Q: The target is a Retrotransposon Copia-like N-terminal domain-containing protein from the NPAAA clade, possibly just one domain of it.

Target sequence: MTRNANAGAIAPPAPPPQDPSQIPENIYYVHPFDGPSSVSVSPVLTHSNYHDWARSMRRALGAKNKFDFVDGTIPVPIPFDPSYKAWSRCNMLVHSWIMNSVKESIAQSIIYLYYSF

Starting minibinder: MSSARLRRFSRIILFDPKDLDFLAYIKEKLREKGLSEEEIDRILEEVMEEIIRRLEEGDDNPYEAILERVRRL

In silico complex, binder last:
Amino acid sequence: MTRNANAGAIAPPAPPPQDPSQIPENIYYVHPFDGPSSVSVSPVLTHSNYHDWARSMRRALGAKNKFDFVDGTIPVPIPFDPSYKAWSRCNMLVHSWIMNSVKESIAQSIIYLYYSF
Amino acid sequence: MSSARLRRFSRIILFDPKDLDFLAYIKEKLREKGLSEEEIDRILEEVMEEIIRRLEEGDDNPYEAILERVRRL
């Protein structure tokens, strides 16, 4: 497909790579007011409220455009990929928000499963 | 690569605490068998993926088949 003659100008040179987390429409964007403490779901996750808790957590992550980190939709970049740092920050935020939202015994089980002694 | 996938924490919201208890039990049993941490991580990821898949399909009882497989290791 060709552009019209007036719009046939050469595309400008590519800009230097940018930090993806600073581009508002980017999947790695983090709002300036968000941090490890900015999201929590109440009541916290217990053995008796998973379905209600999961719906609330899904809504909270969706409001921050971060649910795609949960369901595997966003692949983990390789460490040399330019987006790895941005991905890692988003992953750590989501981790913090979830850990703010579970009771301590469940937090301990999560730590056991995901980290070495 | 398996350790990185196990450390994708955010997937935890896909698991009922009962499933987390089951995974911790499986991890304990694998350690008791003397498997390396690398092999344990690989097996746990396979179990997590199976539970997620069955939850997406509406199946709520994967546990006995998984336990039987672990016992044979």
């Amino acid at each position: 497909m060709t552009r019209n003659a007036n719009a046939g100008a050469i595309a400008p040179p590519a800009p230097p790579p940018q930090d993806p987390s600073q581009i508002p429409e980017n999947i790695y964007y983090v709002h300036p007011f968000d941090g490890p403490s900015s999201v929590s779901v109440s009541p916290v996750l217990t053995h008796s409220n998973y379905h209600d808790w999961a719906r609330s957590m899904r809504r909270a992550l969706g409001a921050k455009n971060k649910f795609d980190f949960v369901d595997g939709t966003i692949p983990v970049p390789i460490p040399f990929d330019p987006s790895y740092k941005a991905w890692s920050r988003c992953n750590m935020l989501v981790h913090s928000w979830i850990m703010n939202s579970v009771k301590e015994s469940i937090a301990q089980s999560i730590i056991y499963l995901y980290y070495s002694f | 690569m398996s350790s990185a996938r196990l450390r994708r924490f955010s997937r935890i919201i896909l698991f009922d605490p009962k499933d987390l208890d089951f995974l911790a039990y499986i991890k304990e049993k694998l350690r008791e068998k003397g498997l390396s941490e690398e092999e344990i991580d690989r097996i746990l990821e396979e179990v997590m993926e199976e539970i997620i898949r069955r939850l997406e399909e509406g199946d709520d009882n994967p546990y006995e088949a998984i336990l039987e497989r672990v016992r044979r290791l």

A: Every structure and every effect on binding discussed here is a computed prediction, not a measurement.

Q: With L14->V and P17->V in the binder, is binding tightened or loosened?

A: Greatly loosened, the prediction says. Binder L14 rests against target V70, while P17, at the start of the second helix, nestles among target L45, H47, Y50 and I106. The variant has no reliable placement. Valine may fit these surfaces poorly or alter the turn between the helices, but neither change is tested alone.

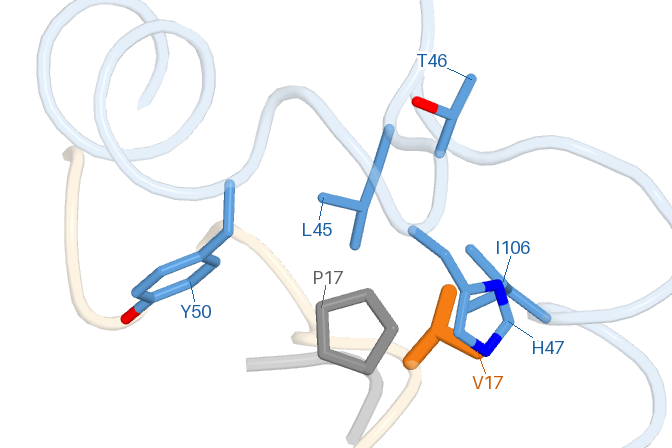
P17->V, laid onto the earlier pose near target L45, H47, Y50 and I106, with the old side chain gray, the new one orange and target residues blue. The close-ups each come from a single predicted structure, whose polar contacts are dashed; the text counts only contacts that most of the models share.

Q: Give me a call on R11->E with D21->H: keep, cut, or indifferent?

A: Cut; predicted binding worsens sharply, with no convincing docking. Binder R11 only grazes target V70, but D21 hydrogen-bonds to target H47. Histidine may be a poor substitute for that carboxylate, though the charge reversal at position 11 could also matter.

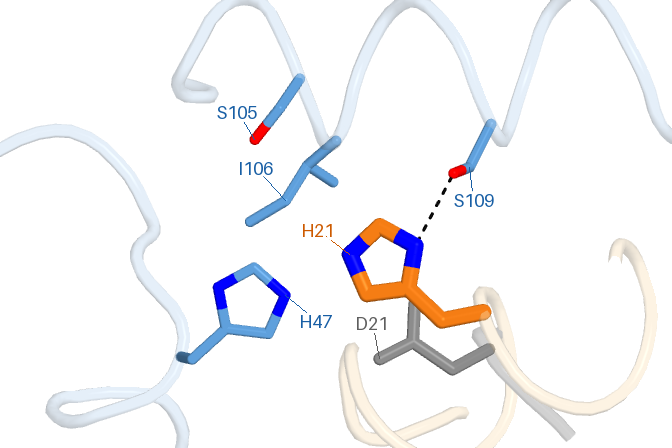
D21->H beside target H47, S105, I106 and S109.

Q: True or false: F15->R with K27->F makes a weaker binder.

A: True, it is predicted to be far weaker, and its placement becomes uncertain. Binder F15 hardly meets target Y50, whereas K27 lies against target Y112 and hydrogen-bonds to its backbone. A phenylalanine side chain cannot donate that bond, which may contribute.

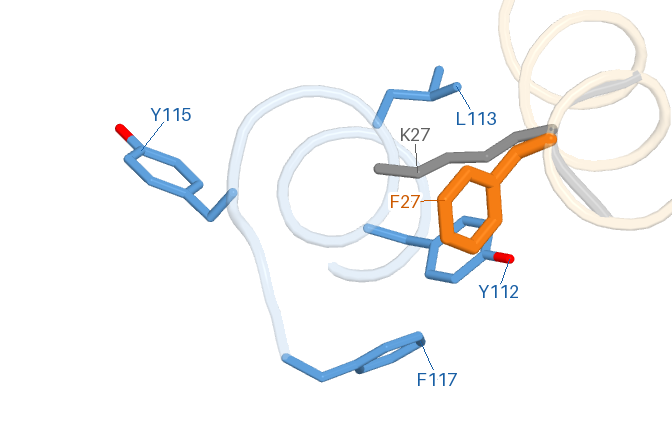
K27->F, laid onto the earlier pose near target Y112, L113 and Y115.

Q: Do F9->M and S10->L tighten binding or loosen it?

A: They loosen it, going by the prediction. In the binder's first helix, M9 retains the contact with target H95 but trades M99 and I110 for Y114. Binder L10 presses on target F69 and N91, which serine only brushes. These contacts don't reveal which change is costly.

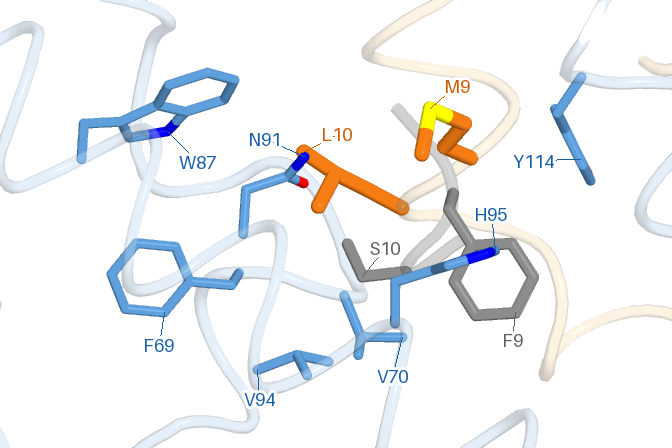
F9->M and S10->L among target F69, N91, H95 and Y114.

Q: Keep, cut, or indifferent on I13->L with E28->P?

A: Cut; modelled binding is much worse. Binder I13 fills a hydrophobic pocket of target W53, M57, F67, V70 and I98, and its backbone bonds to target Y50. Leucine retains only I98. Binder P28 sits more closely on target Y112 than glutamate does, but proline could distort the second helix, so leucine may not be solely responsible.

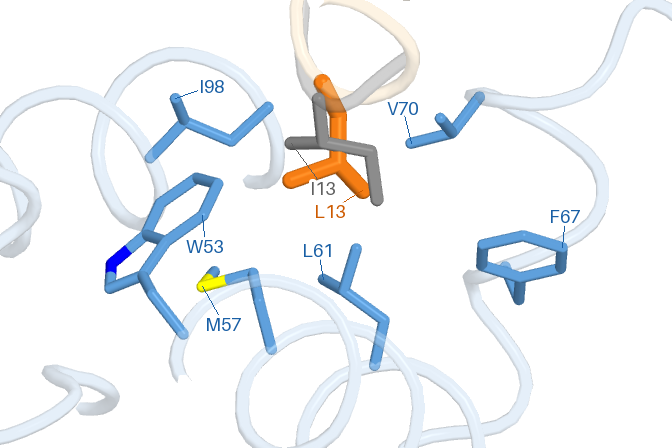
I13->L with target W53, M57, F67, V70 and I98.

Q: True or false: F9->M with I13->M weakens binding.

A: False, predicted binding strengthens, and both changes carry forward in the best design so far. Binder M13 keeps isoleucine's contacts and adds target A54, perhaps because its flexible chain follows the pocket's shape. Binder M9 touches target M92, H95 and Y114, giving up M99 and I110. Binder R5 also gains target Y114, and L6 gains target Y84. The credit belongs to the pair.

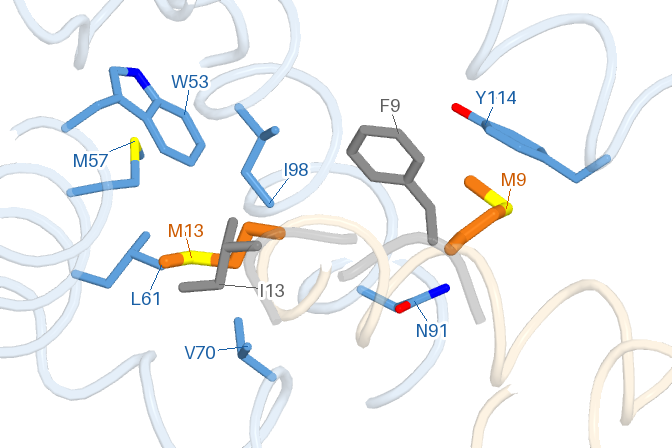
I13->M and F9->M with target W53, M57, V70, I98 and Y114.

Q: With L6->A and E45->D on that design, is binding tightened or loosened?

A: Loosened a great deal, as modelled. Binder L6 leans on target Y84 and W87 and bonds through its backbone to N91; alanine merely skims target V76. The binder shifts, and its R5 and M9 lose target Y114 and H95, respectively. Neither residue at position 45 makes a steady contact, so the lost leucine is the likelier cause.

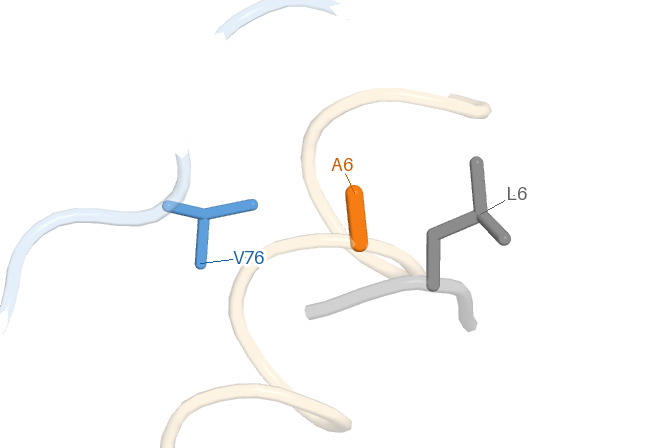
L6->A near target V76, with the old binder laid onto the new pose.

Q: What's your call on S10->Y with K27->F?

A: Cut; expected binding falls steeply, and no dependable pose emerges. Binder S10 hydrogen-bonds with target F69 and N91, and K27 with the backbone of target Y112 and Y115. Tyrosine may crowd the first site, while phenylalanine removes the donor at the second.

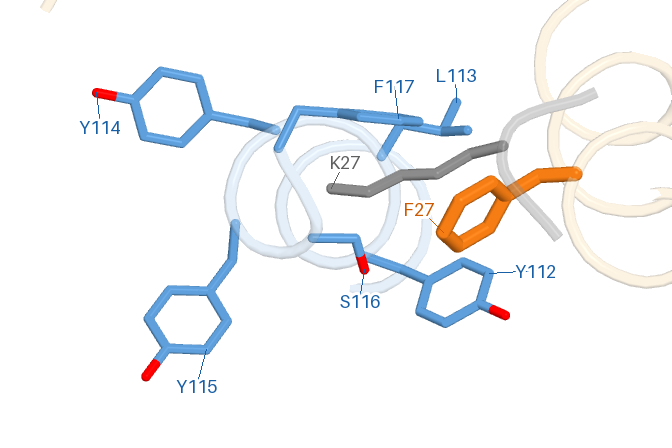
K27->F beside target Y112, L113, Y115 and F117.

Q: True or false: R11->D with L23->A makes a weaker binder.

A: True, far weaker in the prediction, with no settled placement. Binder R11 lightly touches target V70, D71 and G72, and L23 rests on target L113. Aspartate might be repelled by D71, while alanine offers L113 less hydrophobic surface.

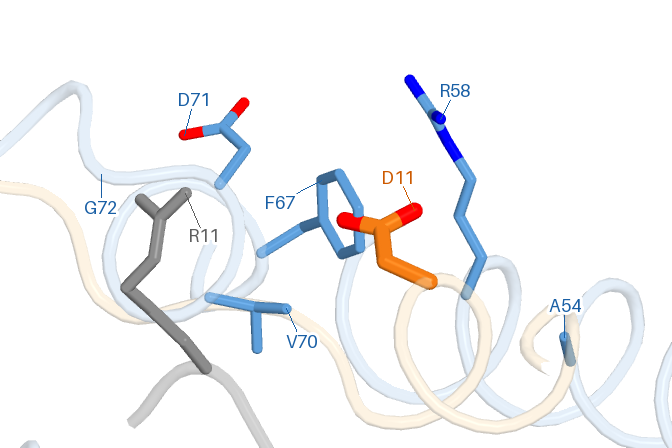
R11->D, laid onto the earlier pose near target V70, D71 and G72.

Q: Is binding tightened or loosened by R11->Y with M13->K?

A: Seemingly neither, in the prediction, so neither change is kept. Binder K13 gives up methionine's pocket and lies on target Y50, while Y11 settles against target D71 and G72. The pose shifts, and binder I12 picks up target W53, M57 and a backbone bond with V70. That neighbor may compensate by occupying part of the pocket.

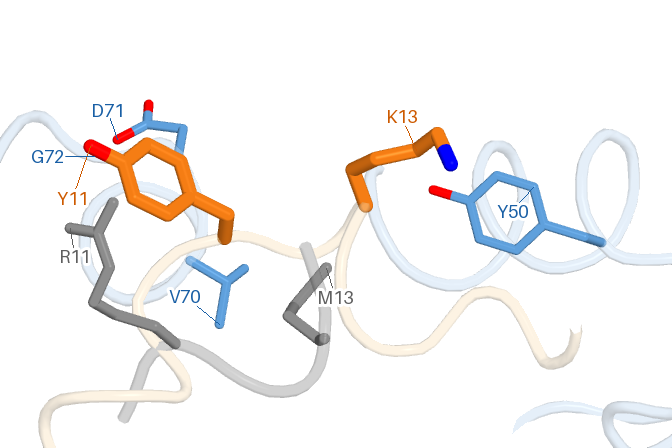
M13->K and R11->Y near target Y50, V70, D71 and G72, with the old binder laid onto the new pose.

Q: Keep, cut, or indifferent on E28->V with E37->Q?

A: Cut; computed binding is much poorer, and the docking is uncertain. Binder E28 hydrogen-bonds to target Y112, and E37, in the third helix, to target S116. Both changes remove a negative charge and valine cannot make the side-chain bond, so these polar contacts may matter.

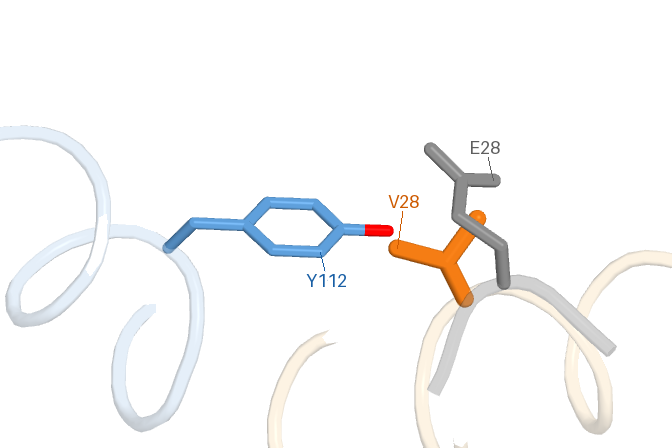
E28->V, laid onto the earlier pose beside target Y112.

Q: True or false: R5->Q with E37->L weakens binding.

A: True, it is predicted to weaken. Binder R5 lies along target Y114 and bonds to its backbone and to S116, whereas the shorter glutamine scarcely reaches Y114. Binder L37 exchanges the bond to target S116 for contact with F117. Lost hydrogen bonds plausibly explain the decline.

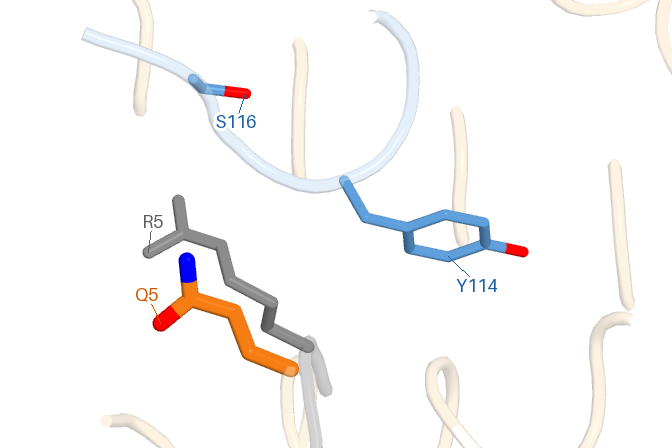
R5->Q near target Y114 and S116.

Q: With S10->N and D21->T, is binding tighter or looser?

A: Much looser, by the prediction, with no trustworthy pose. Binder S10 bonds to target F69 and N91, and D21 to target H47. Both replacements remain polar, which suggests that geometry or charge matters at one or both positions.

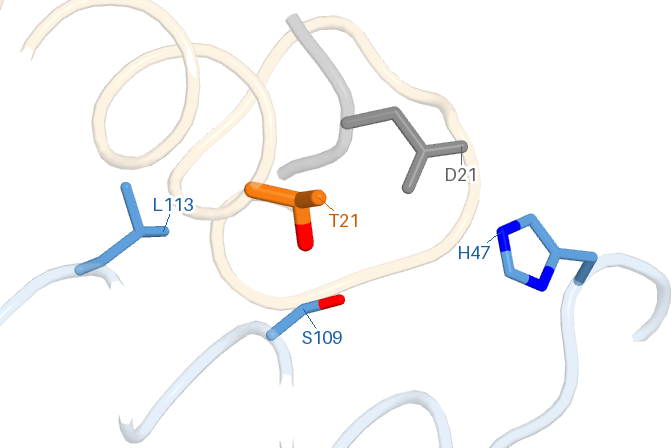
D21->T, laid onto the earlier pose near target H47, S109 and L113.

Q: Give me a call on L6->T with A24->Q.

A: Cut; predicted binding drops a long way. Binder T6 loses leucine's hold on target Y84, W87 and N91. Binder A24 sits against target Y112, but glutamine only grazes S109, Y112 and L113 as the pose shifts. Both sites may prefer nonpolar side chains.

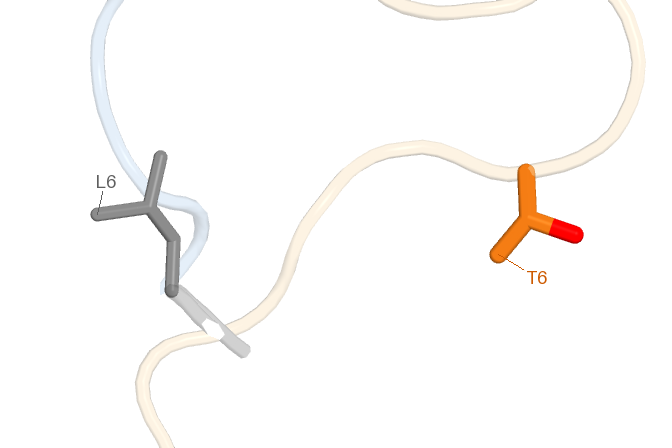
L6->T, with the old binder laid onto the new pose and no target residue close enough to draw.

Q: True or false: D16->E with A24->V makes a weaker binder.

A: False, it is predicted to be stronger, and both changes join the best design so far. Binder E16 touches target Y50 just as aspartate does. V24 extends alanine's contact with target Y112 to S109 and L113, so a compact hydrophobic group plausibly fills spare room, though its effect isn't isolated. Elsewhere, binder S10 gains target V94, while L6 loses target Y84.

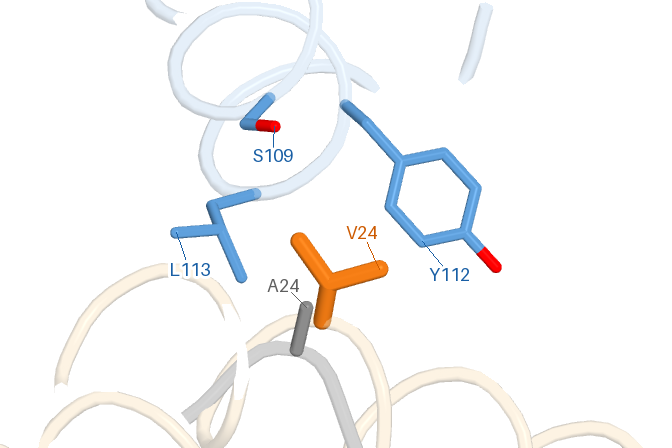
A24->V against target S109, Y112 and L113.

Q: Do S10->Y and F15->M tighten or loosen that design's binding?

A: They loosen it greatly, as modelled. Binder S10 fits against target F69 and V94, bonding to F69 and N91; tyrosine only touches N91. Binder M13 also loses its backbone bond to target Y50. Position 15 just brushes Y50 either way, so crowding by tyrosine seems the likelier cause.

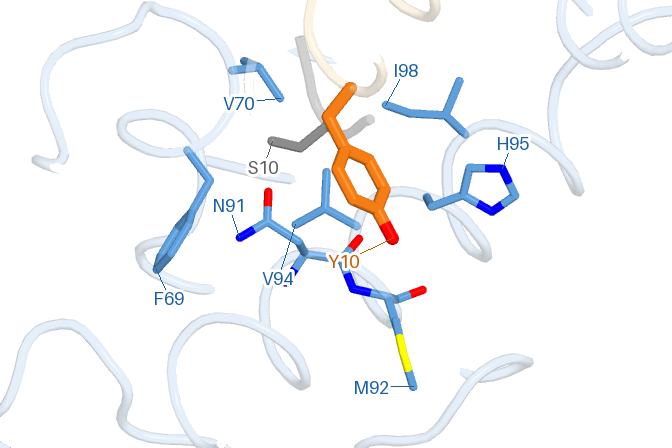
S10->Y among target F69, N91, V94 and H95.

Q: Keep, cut, or indifferent on R11->Y with F15->M?

A: Cut; expected binding worsens. In the best design so far, binder R11 bonds to the backbone of target V70 and D71. Tyrosine loses those bonds and only skims target Y114, while binder S10 loses contacts too. Position 15 stays marginal at target Y50, so the pair may unsettle the first helix.

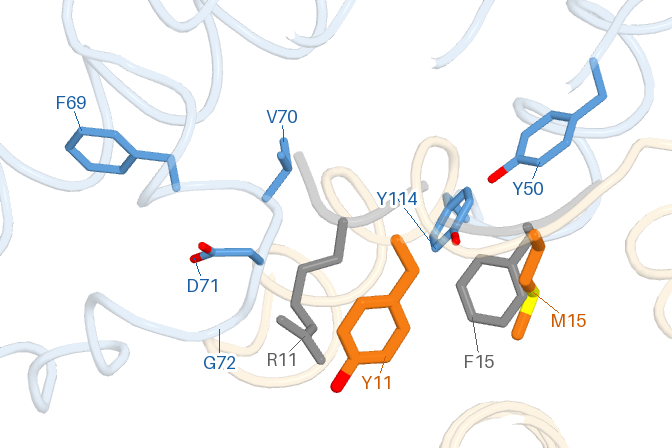
R11->Y and F15->M with target Y50, V70, D71 and Y114.

Q: True or false: M9->F with R11->Y weakens binding.

A: False; predicted binding barely shifts, and the changes aren't kept. Binder F9 retains target H95 and Y114 and adds I98 and I110, but loses Y115. Binder Y11 replaces arginine's contacts with a backbone bond to target V70 and packing against G72. Binder A4 gains target Y115 and F117 while S10 loses F69, so gains may offset losses.

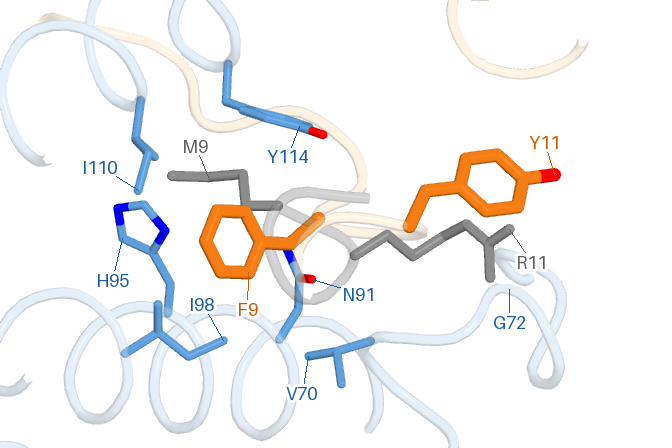
M9->F and R11->Y with target V70, G72, H95, I98, I110 and Y114.

Q: With L23->W and K27->M, is binding tightened or loosened?

A: Loosened severely, the prediction says, leaving no credible placement. Tryptophan may be too bulky where binder L23 meets target L113. Methionine resembles the stem of binder K27 but lacks the amino group that bonds to the backbone of target Y112 and Y115. Either could be responsible.

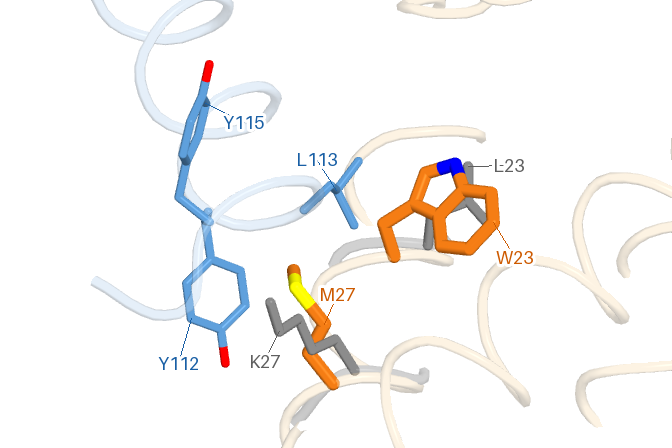
K27->M and L23->W, laid onto the earlier pose near target Y112, L113 and Y115.

Q: Which design comes out best overall?

A: The one carrying F9->M, I13->M, D16->E and A24->V. Its predicted binding is far better than the starting design's, and its interface is modelled with confidence.

Final sequence: MSSARLRRMSRIMLFEPKDLDFLVYIKEKLREKGLSEEEIDRILEEVMEEIIRRLEEGDDNPYEAILERVRRL

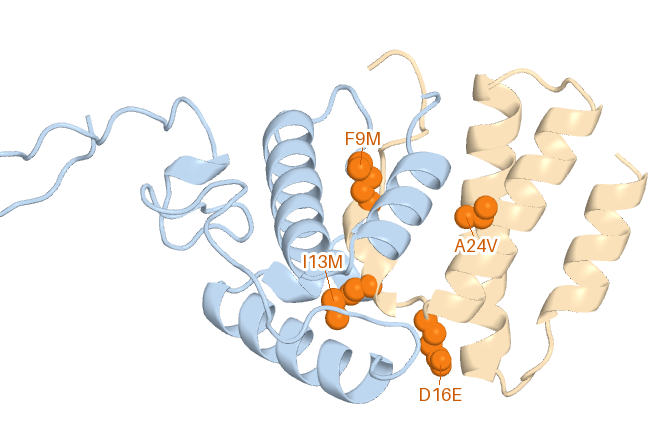
The final complex, with the target pale blue, the binder pale orange and side chains that differ from the start as orange spheres.

Q: What does this target want from a binder?

A: The predictions favor a hydrophobic first helix, with binder M13 in the pocket around target W53, M57 and F67, I12 against target I98 and I110, and M9 by target H95 and Y114. Position 10 does best as a small, polar serine beside target F69 and N91.

Along the second helix, they favor binder P17 against target Y50 and modestly sized hydrophobic residues, L23 and V24, at target L113. Polar partners flank that patch: binder D21 for target H47, and K27 for the backbone of target Y112 and Y115.

They disfavor bulk at binder position 10, acids at 11, smaller residues in place of L6, and giving up D21, K27, E28 or E37. Because every variant pairs two changes, these single-position preferences remain inferences.